Side-chain replacements in a minibinder against Acuticoccus glutathione S-transferase

The surface that this 93-residue minibinder covered on Acuticoccus glutathione S-transferase took in glycine-rich loops, a helical stretch mixing hydrophobic and charged side chains, and a proline-containing C-terminal tail. None of these binders was made or assayed, so every structure and binding effect is a prediction.

Target sequence: MGAPMITVLGRATSANVQRVMWTIAELGIEYKRVDVGGAFGGNDTPEYLAKNPHGLVPTIETDDGRVMWESAAIVRWLALHDPERRLWPTSGQEELSADMWAEWAARYIENPLLQMFIALVRTRTADRDWGKIREIGSRIHKGLAAAEPFLAERPFLAGDRLSIADINFGLLLYRYYEMEIERPDLPAVAAYYQRLTERPAYAEHVMIDFSFARPPE

Starting binder: NEIYADLDDFVDDDYFELDDLIAAVASFVRLFDEDRKRGKVRDYLTPRTARSLRELLRDLRAARRRFRASGDHGPSAFERENEARRLIRRHMR

Modelled complex:
């Protein structure tokens, strides 16, 4: 009848759930998202663990019976199976570039950004270690600087069009720009982020307030 | 309870270090002690909740000691994370 509907099991406030939701929206896939994890619970039941043995969010289910977890793998699978190739380049050079940059984002940006989120957002003000925060910030800047010259020359990380590289990298920029940290001047990265914020799918699914993660003061 | 919901969402979708989780729980216990000295009352951080958090903190620290004592033969990162999640959920009851 139509394209299969995807069920996304995971709270909207999870960055990894947001990665999948942004991808689904960019691909125009019909979906239903179910609140699981955090305050909602439901990810430690035998039924959930039969689907995702790690008990983590997100987990997706397709109408044709597939169950998938690991948000980056879900993104790649969805992009590869899009008949219009909206997120997976058709050029071999751009295809390699998209995959390389997606891997780079996971290793060099996502990890230190998660460390920053814990050290700053999930930590009471009185308990913050500002020396550690500055060190992590320096690592994030070094990683972002690698992307700057490429984004100065092209609108998206792997080329002319949005790809899985942007899903995995651009996702991270909302929290980066919304956290109260020092940000050295990277005008091409900043302009790129502005282009992402203008996309309806990014605004709706990625630009989600993270005050839920802040502890009481 | 809001504090335990916060702890569960801390551990449900991303990598975490046990030391960071222990620091977070210890911080809530310290907040309760600070509030009590100032006469401040929070609906979600009662003496009962603080007692539960102190017990959780004790259990997490004991788990950390066991993991450190095990050396190369100890549990994997995944097994350590699962034990921490189990302890959080046990104390949520």
């Amino acid at each position: 009848m139509g394209a299969p509907m995807i069920t996304v099991l995971g709270r909207a406030t999870s960055a990894n759930v947001q990665r999948v939701m942004w991808t689904i929206a960019e691909l125009g896939i019909e979906y239903k998202r179910v609140d699981v994890g955090g305050a909602f619970g439901g990810n430690d039941t035998p039924e959930y663990l039969a689907k995702n043995p790690h008990g983590l969010v997100p987990t997706i289910e397709t109408d044709d019976g597939r169950v998938m977890w690991e948000s980056a793998a879900i993104v790649r699978w969805l992009a590869l199976h899009d008949p219009e190739r909206r997120l997976w380049p058709t050029s071999g050079q751009e295809e390699l570039s998209a995959d390389m940059w997606a891997e780079w984002a996971a290793r060099y940006i996502e990890n230190p950004l998660l460390q920053m989120f814990i050290a700053l957002v999930r930590t009471r003000t009185a308990d913050r270690d500002w020396g550690k925060i500055r060190e992590i910030g320096s690592r994030i800047h070094k990683g972002l600087a690698a992307a700057e010259p490429f984004l100065a020359e092209r609108p998206f990380l792997a080329g002319d069009r949005l790809s899985i590289a942007d899903i995995n990298f651009g996702l991270l920029l909302y929290r980066y720009y919304e956290m109260e940290i020092e940000r050295p001047d990277l005008p091409a990265v900043a302009a790129y982020y502005q282009r992402l914020t203008e996309r309806p799918a990014y605004a709706e699914h990625v630009m989600i307030d993270f005050s839920f993660a802040r502890p009481p003061e | 309870n809001e504090i335990y919901a916060d702890l569960d969402d801390f551990v449900d979708d991303d990598y975490f270090e046990l030391d960071d989780l222990i620091a977070a729980v210890a911080s809530f216990v310290r907040l309760f002690d600070e509030d009590r000295k100032r006469g401040k009352v929070r609906d979600y951080l009662t003496p009962r909740t603080a007692r539960s958090l102190r017990e959780l903190l004790r259990d997490l620290r004991a788990a950390r000691r066991r993991f450190r004592a095990s050396g190369d033969h100890g549990p994997s990162a995944f097994e350590r994370e699962n034990e921490a999640r189990r302890l959080i959920r046990r104390h949520m009851r």

Each design made a single replacement in the baseline, meaning the best binder up to that point.

1. Asp6 to Trp changed a residue in the binder's first helix that only grazed target Arg122, Phe212 and Arg214. The replacement seemed to enhance predicted affinity greatly, and it joined the baseline. Trp6 lay against target Arg122, Arg214, Pro215 and Pro216 and hydrogen-bonded to the backbone of Ala213 and Arg214. Its broad aromatic ring probably filled space between helix and tail that a short, charged side chain could not.

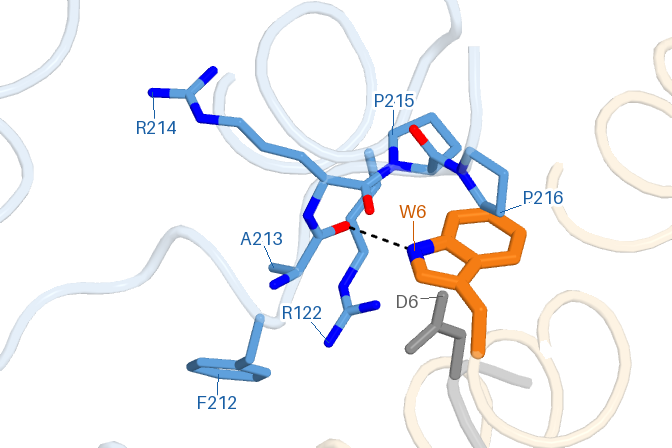
Asp6 to Trp, with the old side chain gray, the new one orange, and target residues including Arg122, Arg214, Pro215 and Pro216 blue. Dashes in these pictures mark polar contacts in a single prediction; only those that persist from model to model count as bonds in the text.

2. Asn82 to Phe altered a fourth-helix residue that brushed target His54. Should the binder carry it, the model said, affinity would hold steady, so the baseline stayed. Phe82 reached target Leu49, but that contact may have been too peripheral to matter.

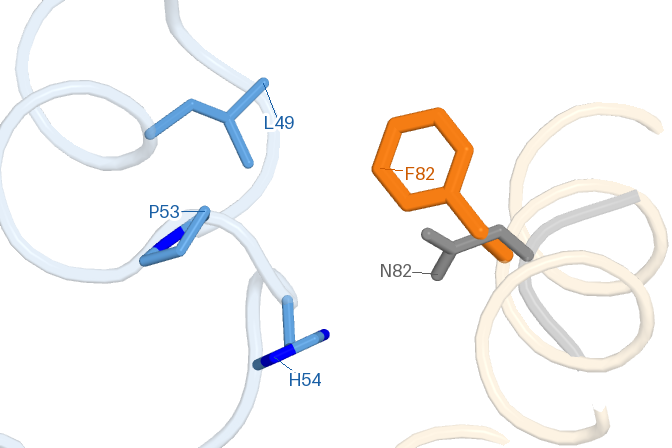
Asn82 to Phe beside target Leu49, Pro53 and His54.

3. Asp20 to Ser shortened a second-helix residue resting on target Ile118. The variant was predicted to engage the target about as strongly as the baseline did, and was set aside. Ser20 hardly reached Ile118, suggesting that the original contact was worth little.

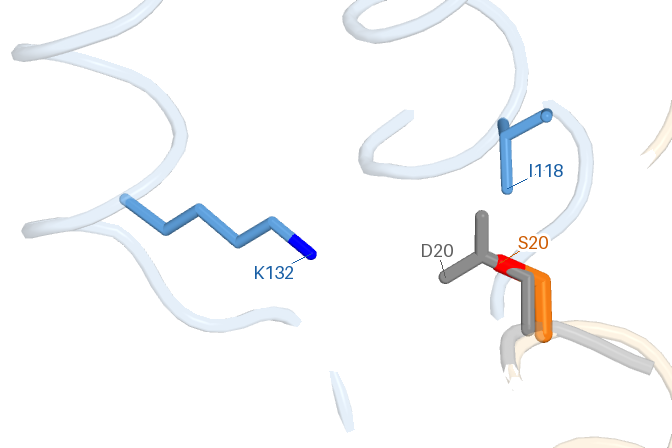
Asp20 to Ser near target Ile118 and Lys132.

4. Phe78 to Ser removed a fourth-helix ring that leaned on target His54. Honestly, the modelled mutant looked like a wash, and Phe78 stayed. Ser78 hydrogen-bonded to the same histidine, so a polar contact may have made up for the lost packing.

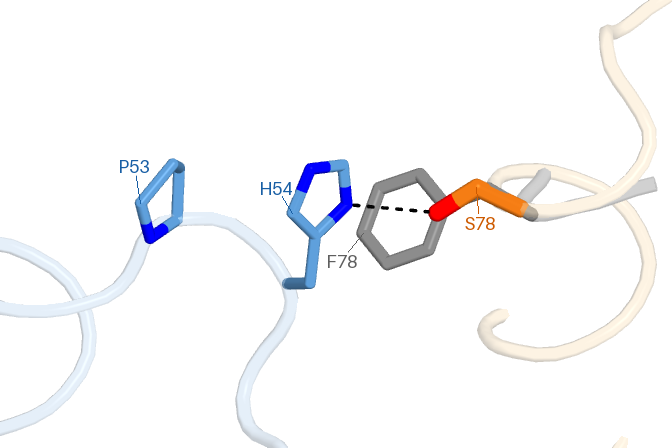
Phe78 to Ser beside target Pro53 and His54.

5. Arg65 to Ala trimmed a third-helix residue with no lasting target contact. The way I saw it, this was a non-event for predicted binding, and it was not kept. Ala65 made no stable contact either, as expected away from the interface.

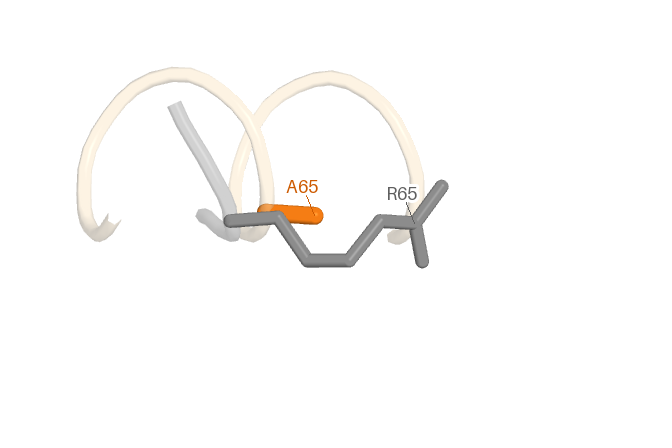
Arg65 to Ala, with no target residue near enough to draw.

6. Asp9 to Thr replaced a first-helix residue that formed salt bridges with target Arg11 and Arg122 and touched Phe212. By the model's reckoning, the variant was about as good a binder as the baseline, which stood. Thr9 kept the Phe212 contact and hydrogen-bonded to Arg122, perhaps compensating for the missing charge.

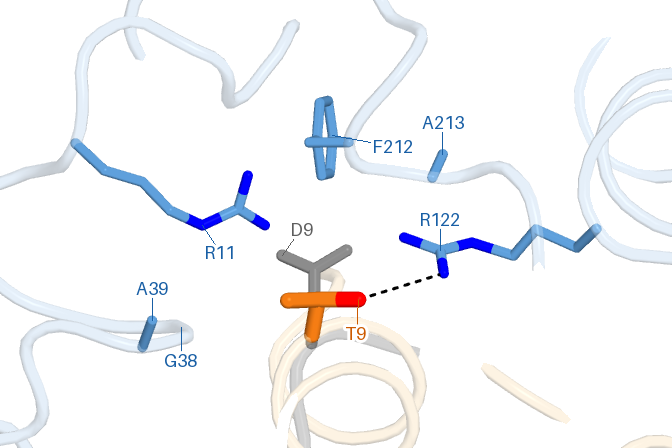
Asp9 to Thr among target Arg11, Arg122 and Phe212.

7. Arg42 to Val changed a binder loop residue that hydrogen-bonded to the backbone of target Glu217. It seemed to diminish predicted affinity and was dropped. Val42 found no lasting partner, and binder Tyr44 also lost its hydrogen bond to Glu217. The long arginine probably helped tether this loop to the target's tail.

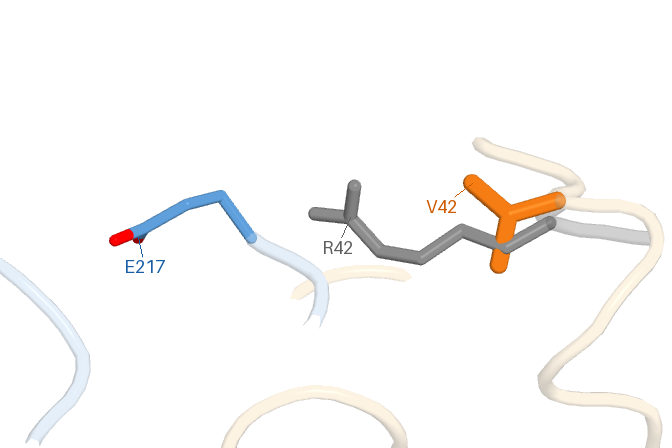
Arg42 to Val near target Glu217.

8. Phe78 to Leu exchanged the ring against target His54 for an aliphatic side chain. With this replacement, affinity was expected to hold steady, and the baseline was unchanged. Leu78 also rested on His54, so that contact apparently did not need an aromatic ring.

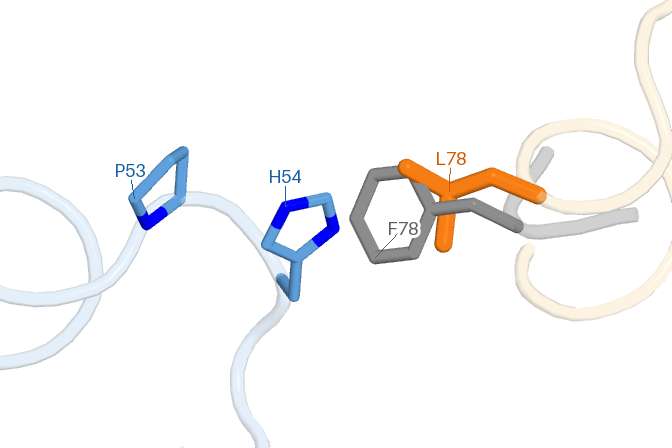
Phe78 to Leu beside target Pro53 and His54.

9. Asp8 to Leu altered a first-helix residue that just skimmed target Gly38. In the prediction, the variant engaged the target more strongly than the baseline did, and Leu8 was carried forward with Trp6. The leucine settled against target Ala39, and a nonpolar side chain plausibly suited that small methyl group better than a carboxylate had. Neighbouring contacts shifted too, with binder Phe10 meeting target Ile118 and binder Asp9 and Asp12 each giving up a salt bridge.

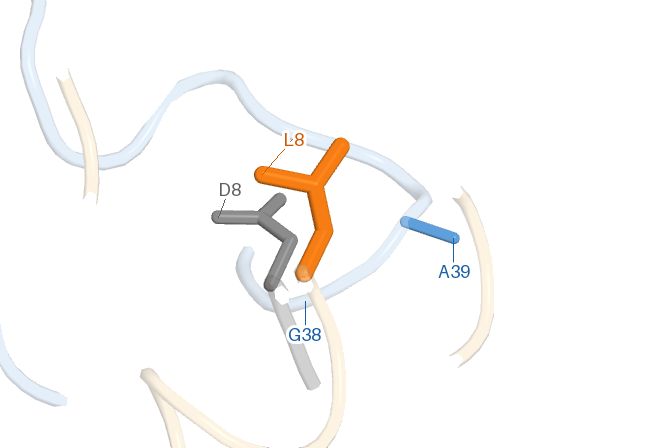
Asp8 to Leu beside target Gly38 and Ala39.

10. Arg85 to Ile replaced a fourth-helix residue lying against target Asp44. Honestly, the mutant looked like a step backward in predicted binding, and Arg85 stayed. Ile85 had no steady contact with the target. It likely lacked both the reach and the positive charge that suited this acidic spot.

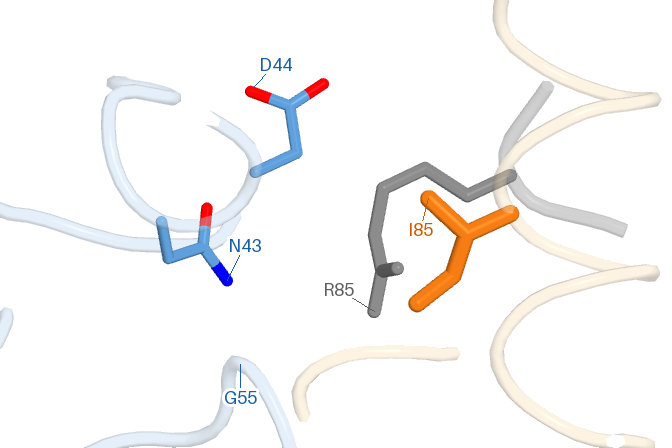
Arg85 to Ile near target Asn43, Asp44 and Gly55.

11. Phe78 to Ser came up again, now in the baseline containing Leu8, where the ring still rested on target His54. As I read the prediction, it was a non-event for binding and was left out. Ser78 both touched and hydrogen-bonded to His54, apparently an even trade for the ring.

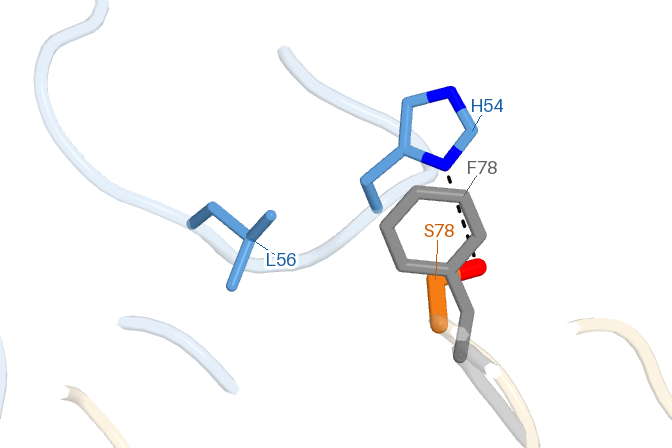
Phe78 to Ser beside target His54 and Leu56.

12. Asp12 to Gln changed a first-helix residue that hydrogen-bonded to target Asn43, to the Gly38 backbone and, through its own backbone, to Arg11. By the model's reckoning, the variant was a weaker binder than the baseline, so it was discarded. Gln12 kept the Gly38 bond and lay along target Gly37 and Gly38, but lost the bonds to Asn43 and Arg11. The shorter, charged aspartate probably fitted this polar network better.

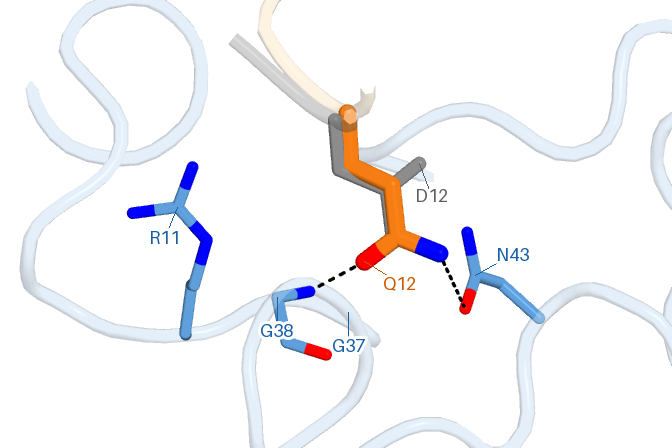
Asp12 to Gln among target Arg11, Gly37, Gly38 and Asn43.

13. Trp6 to Phe shrank the ring that lay against target Arg122 and the tail from Ala213 to Pro216, where the residue also made hydrogen bonds. The replacement seemed to leave predicted affinity intact, and Trp6 remained. Phe6 covered the same residues without those bonds, which suggested that packing supplied most of the benefit at this position.

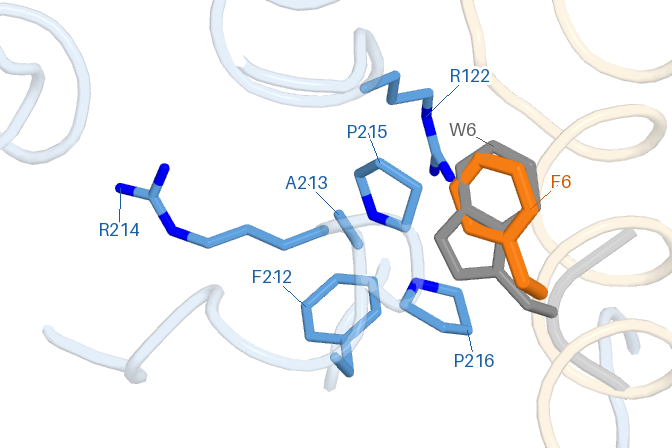
Trp6 to Phe beside target Arg122 and Phe212 through Pro216.

14. Ser27 to Met lengthened a second-helix residue that hydrogen-bonded to target Arg124 and Asp127. Should the binder carry it, the prediction ran, affinity would fall, so Ser27 stayed. Met27 touched target Thr123, Arg124, Asp127 and Pro215 but formed neither bond. Despite the wider contact, a long nonpolar side chain may have crowded this charged patch.

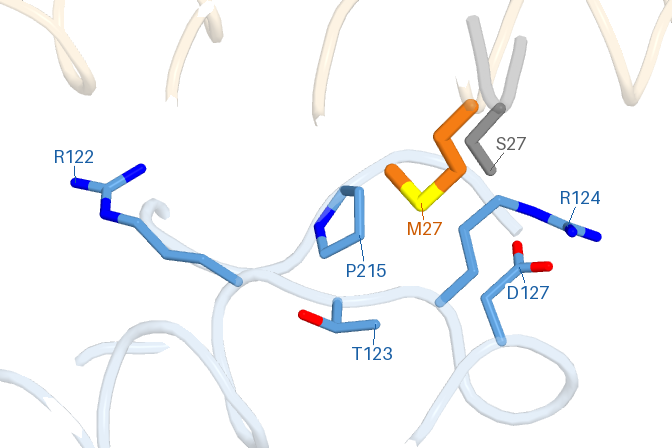
Ser27 to Met among target Thr123, Arg124, Asp127 and Pro215.

15. Phe10 to Ile replaced a first-helix ring spanning target Ile118 and Arg122. The way I saw it, this was a loss for computed binding, and it went no further. Ile10 reached only Arg122, while binder Tyr15 and Asp20 lost their respective contacts with target Gln115 and Ile118. The ring may have helped seat this whole stretch against the target helix.

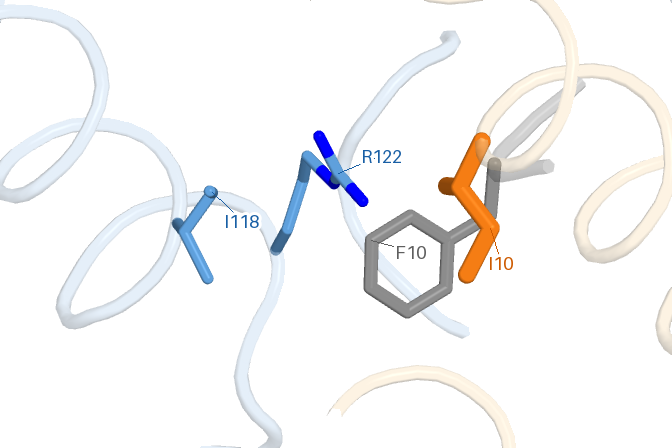
Phe10 to Ile beside target Ile118 and Arg122.

16. Glu81 to Arg reversed the charge of a fourth-helix residue that scarcely reached target Leu56. By the model's reckoning, the variant was a stronger binder, and it became the baseline. Arg81 lay against Leu56, plausibly using the hydrocarbon portion of its longer side chain. Elsewhere, binder Asp9 regained its salt bridge with target Arg122 and binder Phe10 left target Ile118, so the cause may not have been purely local.

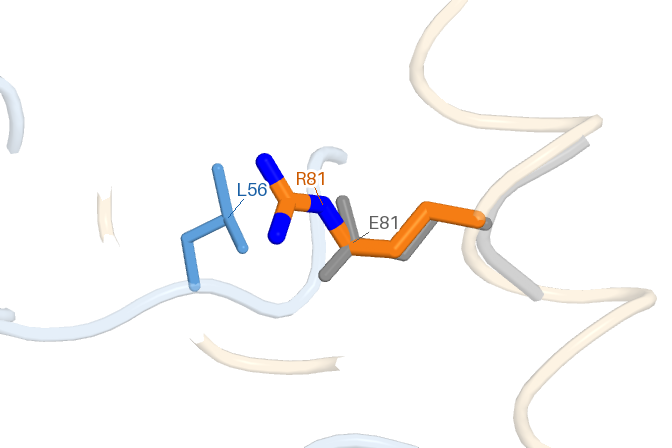
Glu81 to Arg beside target Leu56.

17. Ser27 to Asn put an amide in place of the hydroxyl at the position bonded to target Arg124 and Asp127. It seemed to leave modelled affinity intact and was not adopted. Asn27 touched Asp127 without either hydrogen bond. That pointed to methionine's size or nonpolar character, more than the missing bonds, as the earlier problem.

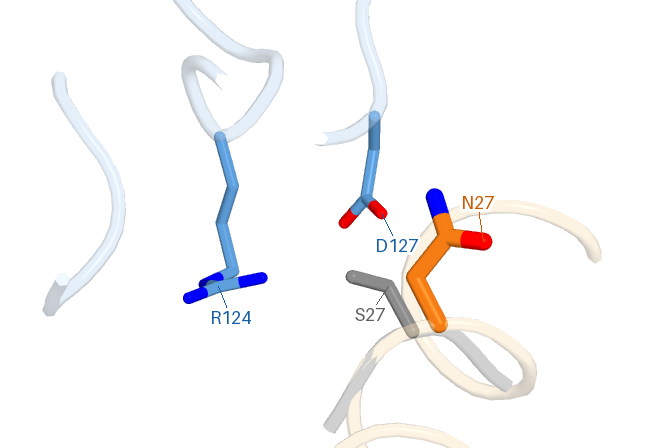
Ser27 to Asn beside target Arg124 and Asp127.

18. Asp13 to Glu extended a binder loop residue that touched target Ile118 and formed a salt bridge with Arg122. With the binder carrying it, affinity was predicted to hold steady, and Asp13 stayed. Glu13 kept those contacts and added target Phe117, while binder Asp9 lost its salt bridges to target Arg11 and Arg122. The gains and losses may have cancelled.

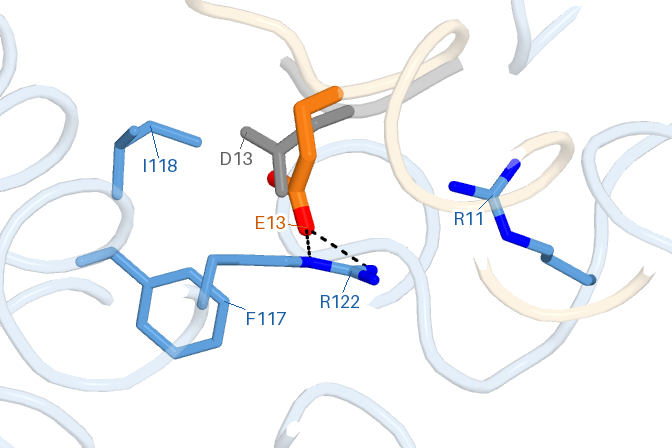
Asp13 to Glu among target Arg11, Phe117, Ile118 and Arg122.

The best design overall was design 16, which combined Asp6 to Trp, Asp8 to Leu and Glu81 to Arg. It had a confidently modelled interface and was predicted to bind far better than the starting binder.

Final binder: NEIYAWLLDFVDDDYFELDDLIAAVASFVRLFDEDRKRGKVRDYLTPRTARSLRELLRDLRAARRRFRASGDHGPSAFERRNEARRLIRRHMR

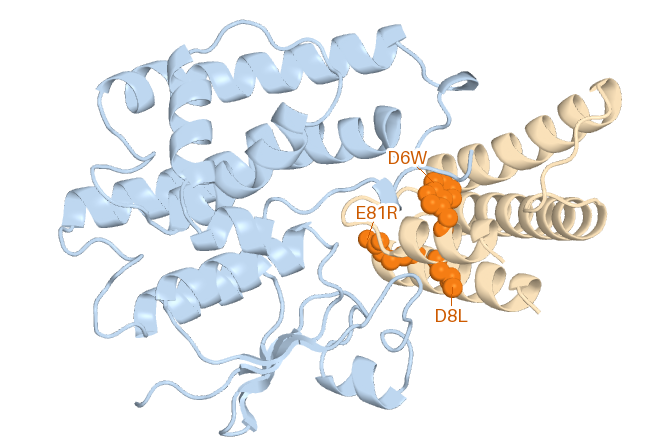
The whole final complex, with the target pale blue, the binder pale orange, and binder Trp6, Leu8 and Arg81 as orange spheres.

For this target, the predictions favored above all an aromatic side chain at binder position 6, where Trp and Phe both fitted against target Arg122 and the tail prolines. They also favored Leu8 against target Ala39 and the long Arg81 against target Leu56. Each of these took the place of an acidic residue that had hardly reached the target.

Worth keeping on the binder were the Phe10 ring, the short acidic Asp12, and Arg42 and Arg85, which reached target Glu217 and Asp44. Position 27 did best with a compact polar residue, while positions 9, 13, 20, 65, 78 and 82 tolerated what was tried. The predictions argued against branched aliphatic residues at 10, 42 and 85, glutamine at 12, and methionine at 27.